The target is a Tc1-like transposase DDE domain-containing protein from Cystobacterineae.

Target sequence: MLLVMDSTVLRWFPPLRAVWAPVGEQALVKITGENAKRTLWGAINPRTGRRVVMATRRGRQEDFMAFLRALRAAYPGRPLLLVLDRASCHTAQKSQRLAARLGIHLVLLPKQRSELNCMDHLWRPLKQHVSANRQYPTVEQHVDAAIQWVLGLSPQDALRKAGCLAEGFWLRDLLEKFWRLT

Starting minibinder: MSDLEFKITVERLKNKDGTEYVRIRLLVRKKGSKEWIELAQVSLAKTSDEEIKRQIKALREVAEDLEEE

Predicted starting complex, target first:
């Protein structure tokens, strides 16, 4: 089964009216920003449009490994071919060993070729629809809205927004070969 | 051996349009703390009880890895 994955960071910013922000301590917490972001992991099946989504506090190797386990659980019993970008957490030895143990074959995209990542194509419309011109009370509410948006797309709308329905979609031949052999 | 406690919660939720999804969270705290911290959240649309069970097992394995390493 062929999957394409990517991750994005969702942030929370304090209200633009910082002038009435409480003295010192609250402004300091908001300035640090660590409690004000989450990593959203997503994988799309470019044939079916099914998405698997996980949110974590950070985008570290441990979080990527947790996402690999979630993918294995979502797609039991079948070999997985996972297309993803190059990042240190994706190439780390522990991540590679876990992927191999789970029967997940990692296909690393060339550096700086994000246009080949059809999952990445969902982040712009997600941020436009969910994040733009909106104020959330917490980062958790921002993340929940983002997850609801991704999961709420019909399979056809997800595939269209990801560019998987285009005639020149670069994974088309691989999808046909992989599907025919199963 | 570890001073950490882990908990997995499952919630069945509805979107504004009435469609259902399932949220499965891995939570952690230090023993004695009252506050749980979310480490990960998996959300599933149109899922089965069998998929939910597999996701719970996957999150238990994440917790086991964190305790032993």
């Amino acid at each position: 089964m062929l999957l394409v994955m990517d991750s994005t960071v969702l942030r929370w910013f304090p209200p633009l009216r910082a002038v009435w922000a409480p003295v010192g301590e609250q402004a300091l917490v908001k300035i640090t920003g660590e409690n004000a972001k989450r990593t959203l992991w997503g994988a799309i099946n470019p044939r079916t449009g099914r998405r698997v989504v996980m949110a974590t506090r950070r985008g570290r190797q441990e979080d990527f490994m947790a996402f690999l386990r979630a993918l294995r659980a979502a797609y039991p019993g079948r070999p997985l071919l996972l297309v993803l970008d190059r990042a240190s957490c994706h190439t780390a030895q522990k991540s590679q060993r876990l992927a191999a143990r789970l029967g997940i074959h990692l296909v690393l995209l060339p550096k700086q070729r994000s246009e080949l990542n059809c999952m990445d194509h969902l982040w712009r419309p997600l941020k436009q629809h969910v994040s733009a011109n909106r104020q959330y009370p917490t980062v958790e509410q921002h993340v929940d809205a983002a997850i609801q948006w991704v999961l709420g797309l019909s399979p056809q709308d997800a595939l269209r927004k990801a560019g998987c329905l285009a005639e020149g979609f670069w994974l088309r031949d691989l999808l046909e070969k992989f599907w025919r052999l199963t | 051996m570890s001073d950490l406690e882990f908990k997995i919660t499952v919630e069945r939720l509805k979107n504004k349009d009435g469609t259902e999804y399932v949220r499965i969270r891995l939570l952690v705290r230090k023993k004695g703390s009252k506050e749980w911290i979310e480490l990960a959240q998996v959300s599933l649309a149109k899922t089965s009880d069998e998929e939910i069970k597999r996701q719970i097992k996957a999150l238990r394995e994440v917790a086991e890895d964190l305790e032993e390493e």

All structures and binding effects here are computed by a prediction model, not measured.

## Variant 1: A58->D

Binder A58, on the helix, rests against target R69. With aspartate there, predicted affinity falls sharply. The model finds no reliable binding pose. An acid might be expected to suit a nearby arginine, but this spot may lack room for a carboxylate and its surrounding water.

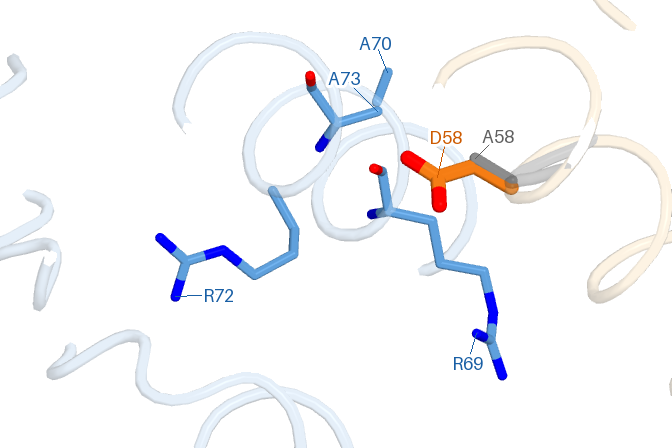
A58->D overlaid on the earlier pose near target R69 and A73, with the old side chain gray, the new one orange and target residues blue. The close-ups each come from a single predicted structure, whose polar contacts are dashed; only those that persist from model to model count as bonds in the text.

## Variant 2: D65->V + E69->D

Binder D65 and E69 form salt bridges with target R69 and K94, respectively. The calculation strongly disfavors the pair of swaps, and the binder's placement becomes uncertain. Valine removes one charge and aspartate shortens the reach of the other, so either could be responsible.

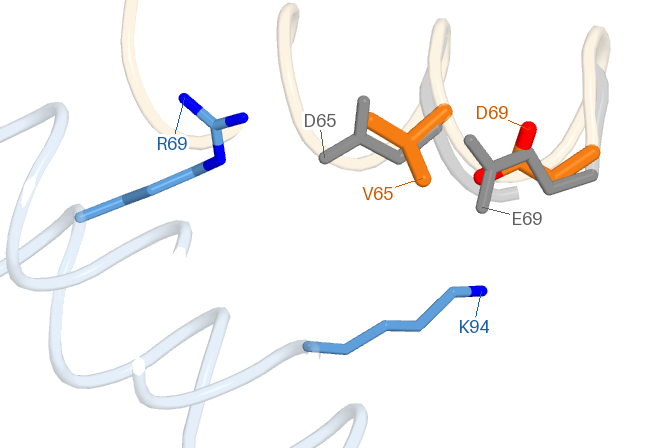
D65->V + E69->D overlaid on the earlier pose, with target R69 and K94.

## Variant 3: A58->L

Leucine replaces the binder alanine lying against target R69. By the model, this variant is far less likely to bind. No dependable pose emerges. Since a hydrophobic side chain fares as poorly as an acid, size is the likelier problem.

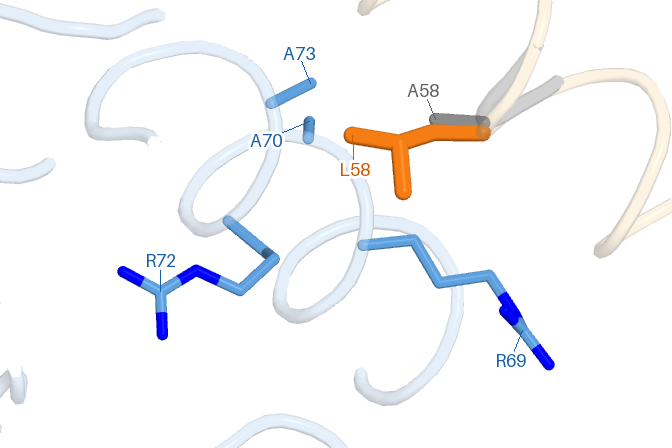
A58->L overlaid on the earlier pose, near target R69, A70 and A73.

## Variant 4: R23->K

R23, on the binder's second strand, makes a salt bridge with target D144. Predicted affinity rises sharply with lysine, and this variant becomes the current lead. K23 keeps the same bridge, so the contacts do not explain the gain. The slimmer side chain may simply fit more easily.

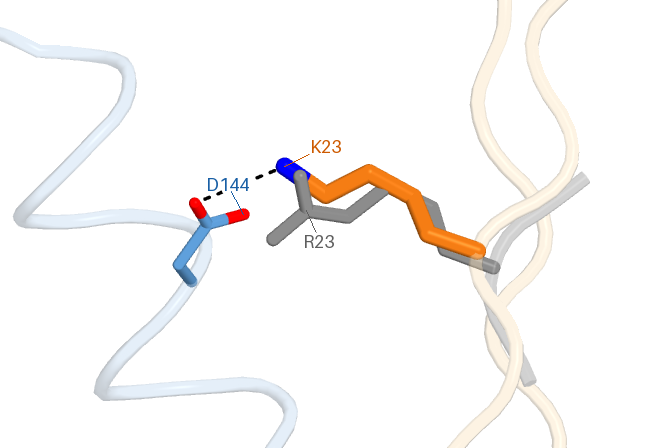
R23->K beside target D144.

## Variant 5: Q41->H

On the binder's third strand, Q41 pairs backbone to backbone with target A55 and hydrogen bonds to target D144. Histidine is predicted to strengthen binding, and it joins K23 in the current lead.

H41 keeps the backbone bond and trades the D144 bond for packing against target A55 and I147, while binder A40 settles against target T56. The flat ring probably covers this nonpolar patch better than a flexible amide.

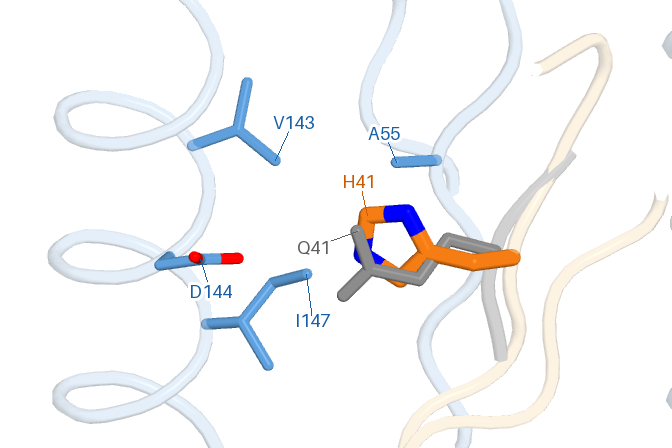
Q41->H among target A55, V143, D144 and I147.

## Variant 6: E69->M

In the current lead, the binder's terminal E69 sits near another acid, target E62. Methionine here is heavily disfavored by the calculation, which can no longer place the binder with confidence. Removing a repulsion might have helped, but the glutamate may matter more as a partner for target K94, as in the starting design.

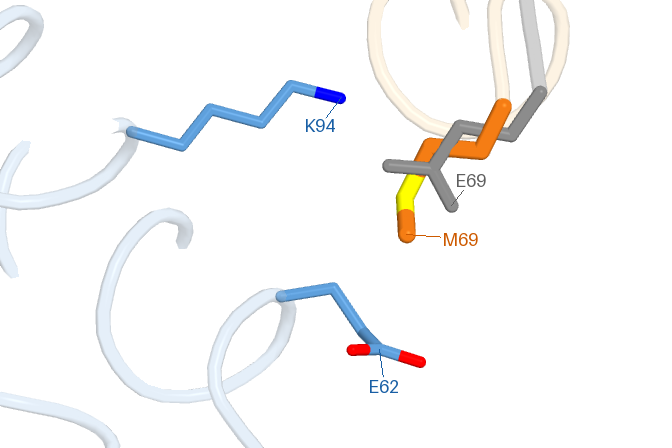
E69->M with target E62 and K94.

## Variant 7: A58->I

This swap puts a branched side chain where binder A58 meets target R69. Predicted affinity drops steeply, and no trustworthy pose remains. Three larger residues have now fared alike, suggesting that the helix lies too close to the target here for much beyond a methyl group.

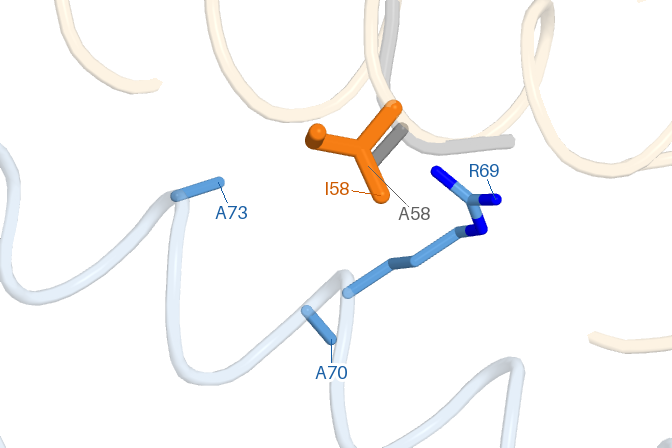
A58->I near target R69, A70 and A73.

## Variant 8: N15->Q

N15, on the binder's first strand, only grazes target Q148. Glutamine leaves predicted affinity about where it was, and the swap is not kept. The longer amide brushes target Q148 and G152, probably too lightly to matter.

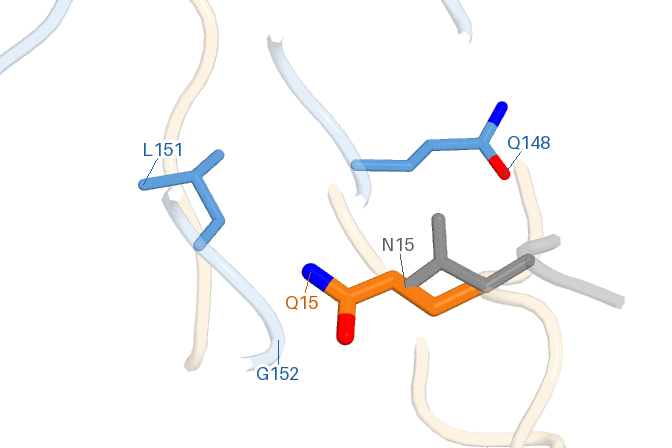
N15->Q near target Q148, L151 and G152.

## Variant 9: V42->L

Binder V42, on the third strand, lies against target M54. With leucine, the model finds binding about equally likely, so the current lead stands.

L42 reaches target A70 as well as M54, and binder N15 gains a hydrogen bond to target Q148. However, binder H41 and A45 lose their packing against target A55 and L151, respectively. The gains and losses plausibly cancel.

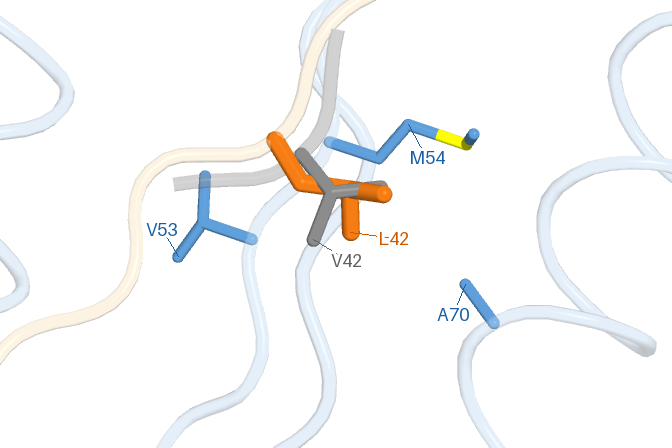
V42->L with target V53, M54 and A70.

## Variant 10: L59->N

L59, on the binder helix, makes only glancing contact with target M54. Asparagine is predicted to weaken binding. N59 has no consistent target contact, although binder S43 gains a backbone hydrogen bond to target V53. Leucine may support the binder's own fold, a role poorly suited to polar asparagine, which is also a weak helix former.

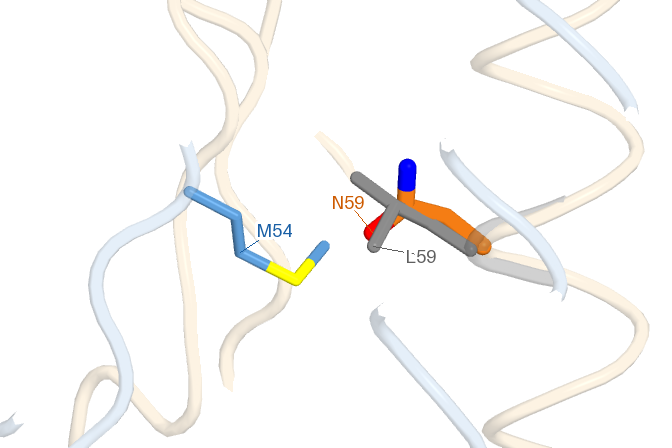
L59->N near target M54.

## Variant 11: I37->Y + E69->W

Binder I37, on the third strand, leans on target R57, while binder E69 lies near target E62. With both aromatics in place, the model rates binding much less likely and gives no convincing pose. The earlier methionine swap suggests that losing E69 could suffice, so the tyrosine's effect is unknown.

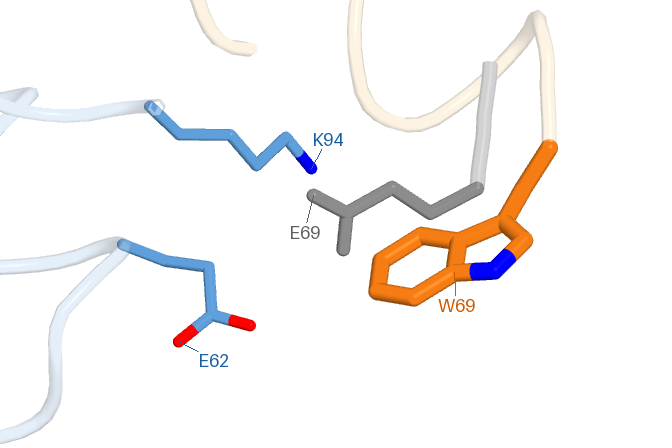
E69->W overlaid on the earlier pose, with target E62 and K94.

## Variant 12: D65->W

D65 links the binder helix to target R69 through a salt bridge. Tryptophan brings a large fall in predicted affinity. The modelled complex is too uncertain to read contacts from. Lost charge pairing is a likely cause, perhaps compounded by the ring's bulk.

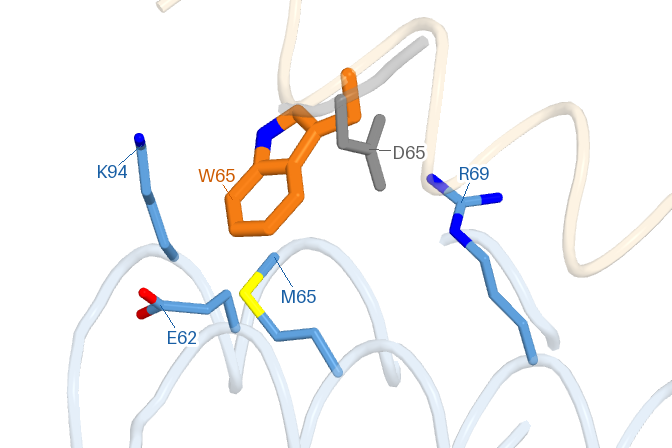
D65->W among target E62, M65, R69 and K94.

## Variant 13: S43->A + D65->E

Binder S43, on the third strand, skims target V53, I147 and L151, and binder D65 pairs with target R69. The calculation disfavors this combination.

A43 makes a backbone hydrogen bond to target V53 and packs against I147, E65 keeps the salt bridge, and binder Q55 gains packing with target A70. Meanwhile, binder H41 and L66 lose their packing against target A55 and E62, respectively. The binder may have shifted, but neither swap can be singled out.

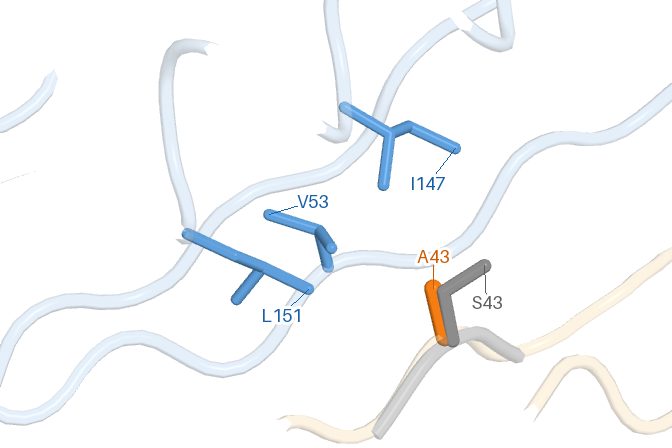
S43->A with target V53, I147 and L151.

## Variant 14: E61->Q

E61, on the binder helix, lies along target R69 and forms a salt bridge with it. Predicted affinity falls with glutamine. Q61 still packs there and makes a hydrogen bond. Because the two side chains are similar in shape, the missing charge is the likely cost.

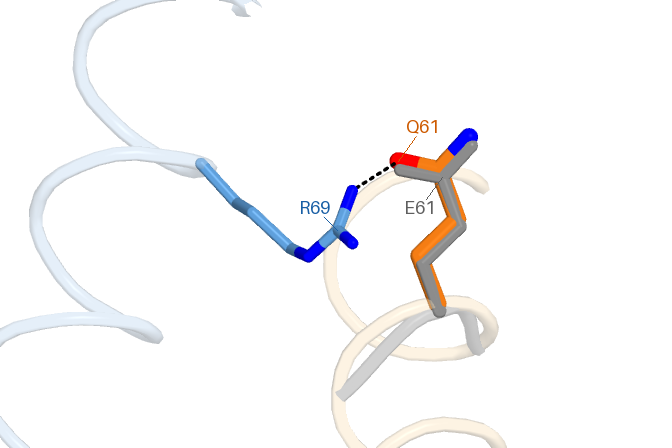
E61->Q beside target R69.

## Variant 15: S43->I

Binder S43 is in light contact with target V53, I147 and L151. Isoleucine is neither favored nor disfavored by the calculation, and serine stays. I43 packs against target I147 and L151, and binder H41 gains a hydrogen bond to target D144. Binder A45 loses its packing with L151, so contact may be redistributed more than added.

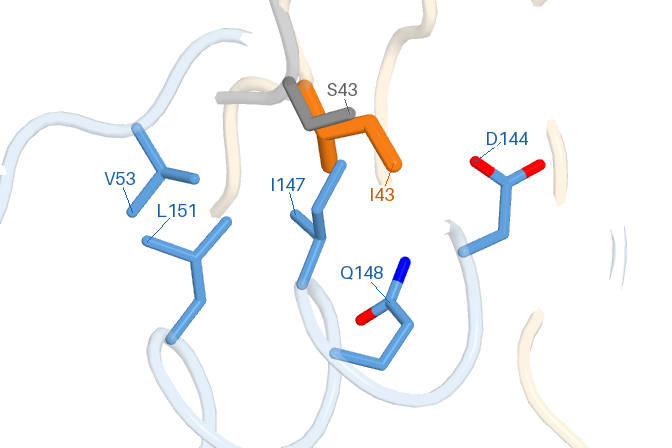
S43->I near target V53, D144, I147 and L151.

## Variant 16: I37->R + V62->T

Binder I37 rests on target R57, and V62 on the binder helix meets target A66. Together the swaps are predicted to strengthen binding, and both enter the current lead.

R37 forms a salt bridge with target E34 and still lies against R57 despite their like charges. T62, close to valine in shape, keeps the A66 contact. The new bridge is a plausible contributor, but neither swap is tested alone.

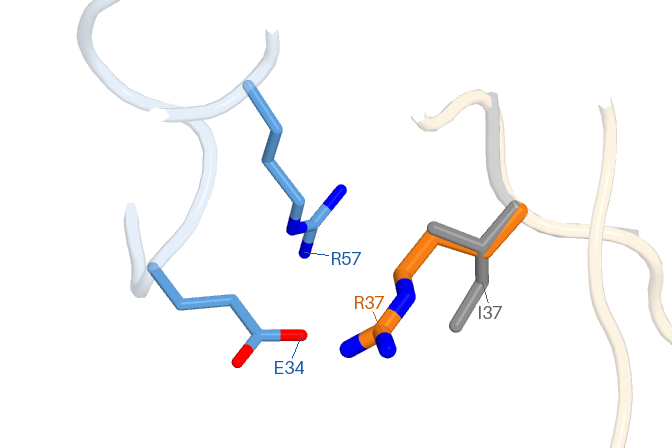
I37->R with target E34 and R57.

## The resulting design

The best design by prediction carries R23->K + I37->R + Q41->H + V62->T. Its predicted affinity is far above that of the start, and its interface is modelled with confidence.

Final sequence: MSDLEFKITVERLKNKDGTEYVKIRLLVRKKGSKEWRELAHVSLAKTSDEEIKRQIKALRETAEDLEEE

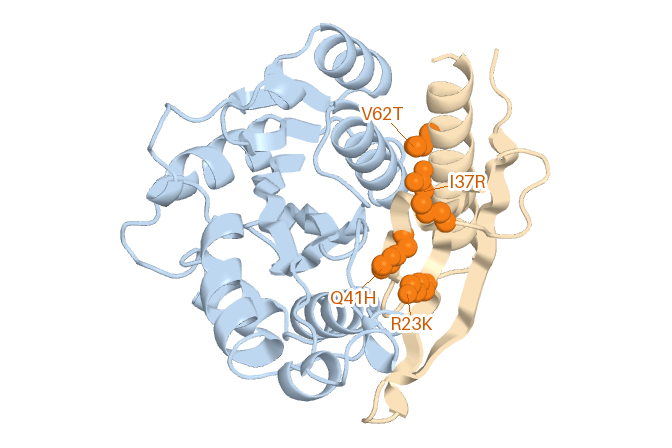
The whole final complex, with the target pale blue, the binder pale orange and side chains that differ from the start as orange spheres.

## What the predictions favor

The predictions favor a binder helix that presents acids to target R69. Binder E61 and D65 supply the salt bridges, with a small alanine at 58 alongside. Farther out, binder E51 pairs with target R50, binder E69 pairs with target K94, and binder R54 and Q55 hydrogen bond to the target backbone at A73 and A70.

The binder's third strand pairs with the target backbone at A55 and R57. Here the model prefers histidine to glutamine at 41, and accepts valine or leucine at 42 and serine or isoleucine at 43. Elsewhere, lysine at 23 is strongly preferred to arginine opposite target D144, and binder R37 and T62 are favored as a pair.

The swaps to avoid, by these predictions, are those that enlarge binder A58, remove the charge from E61, D65 or E69, or put a polar residue such as asparagine in place of L59.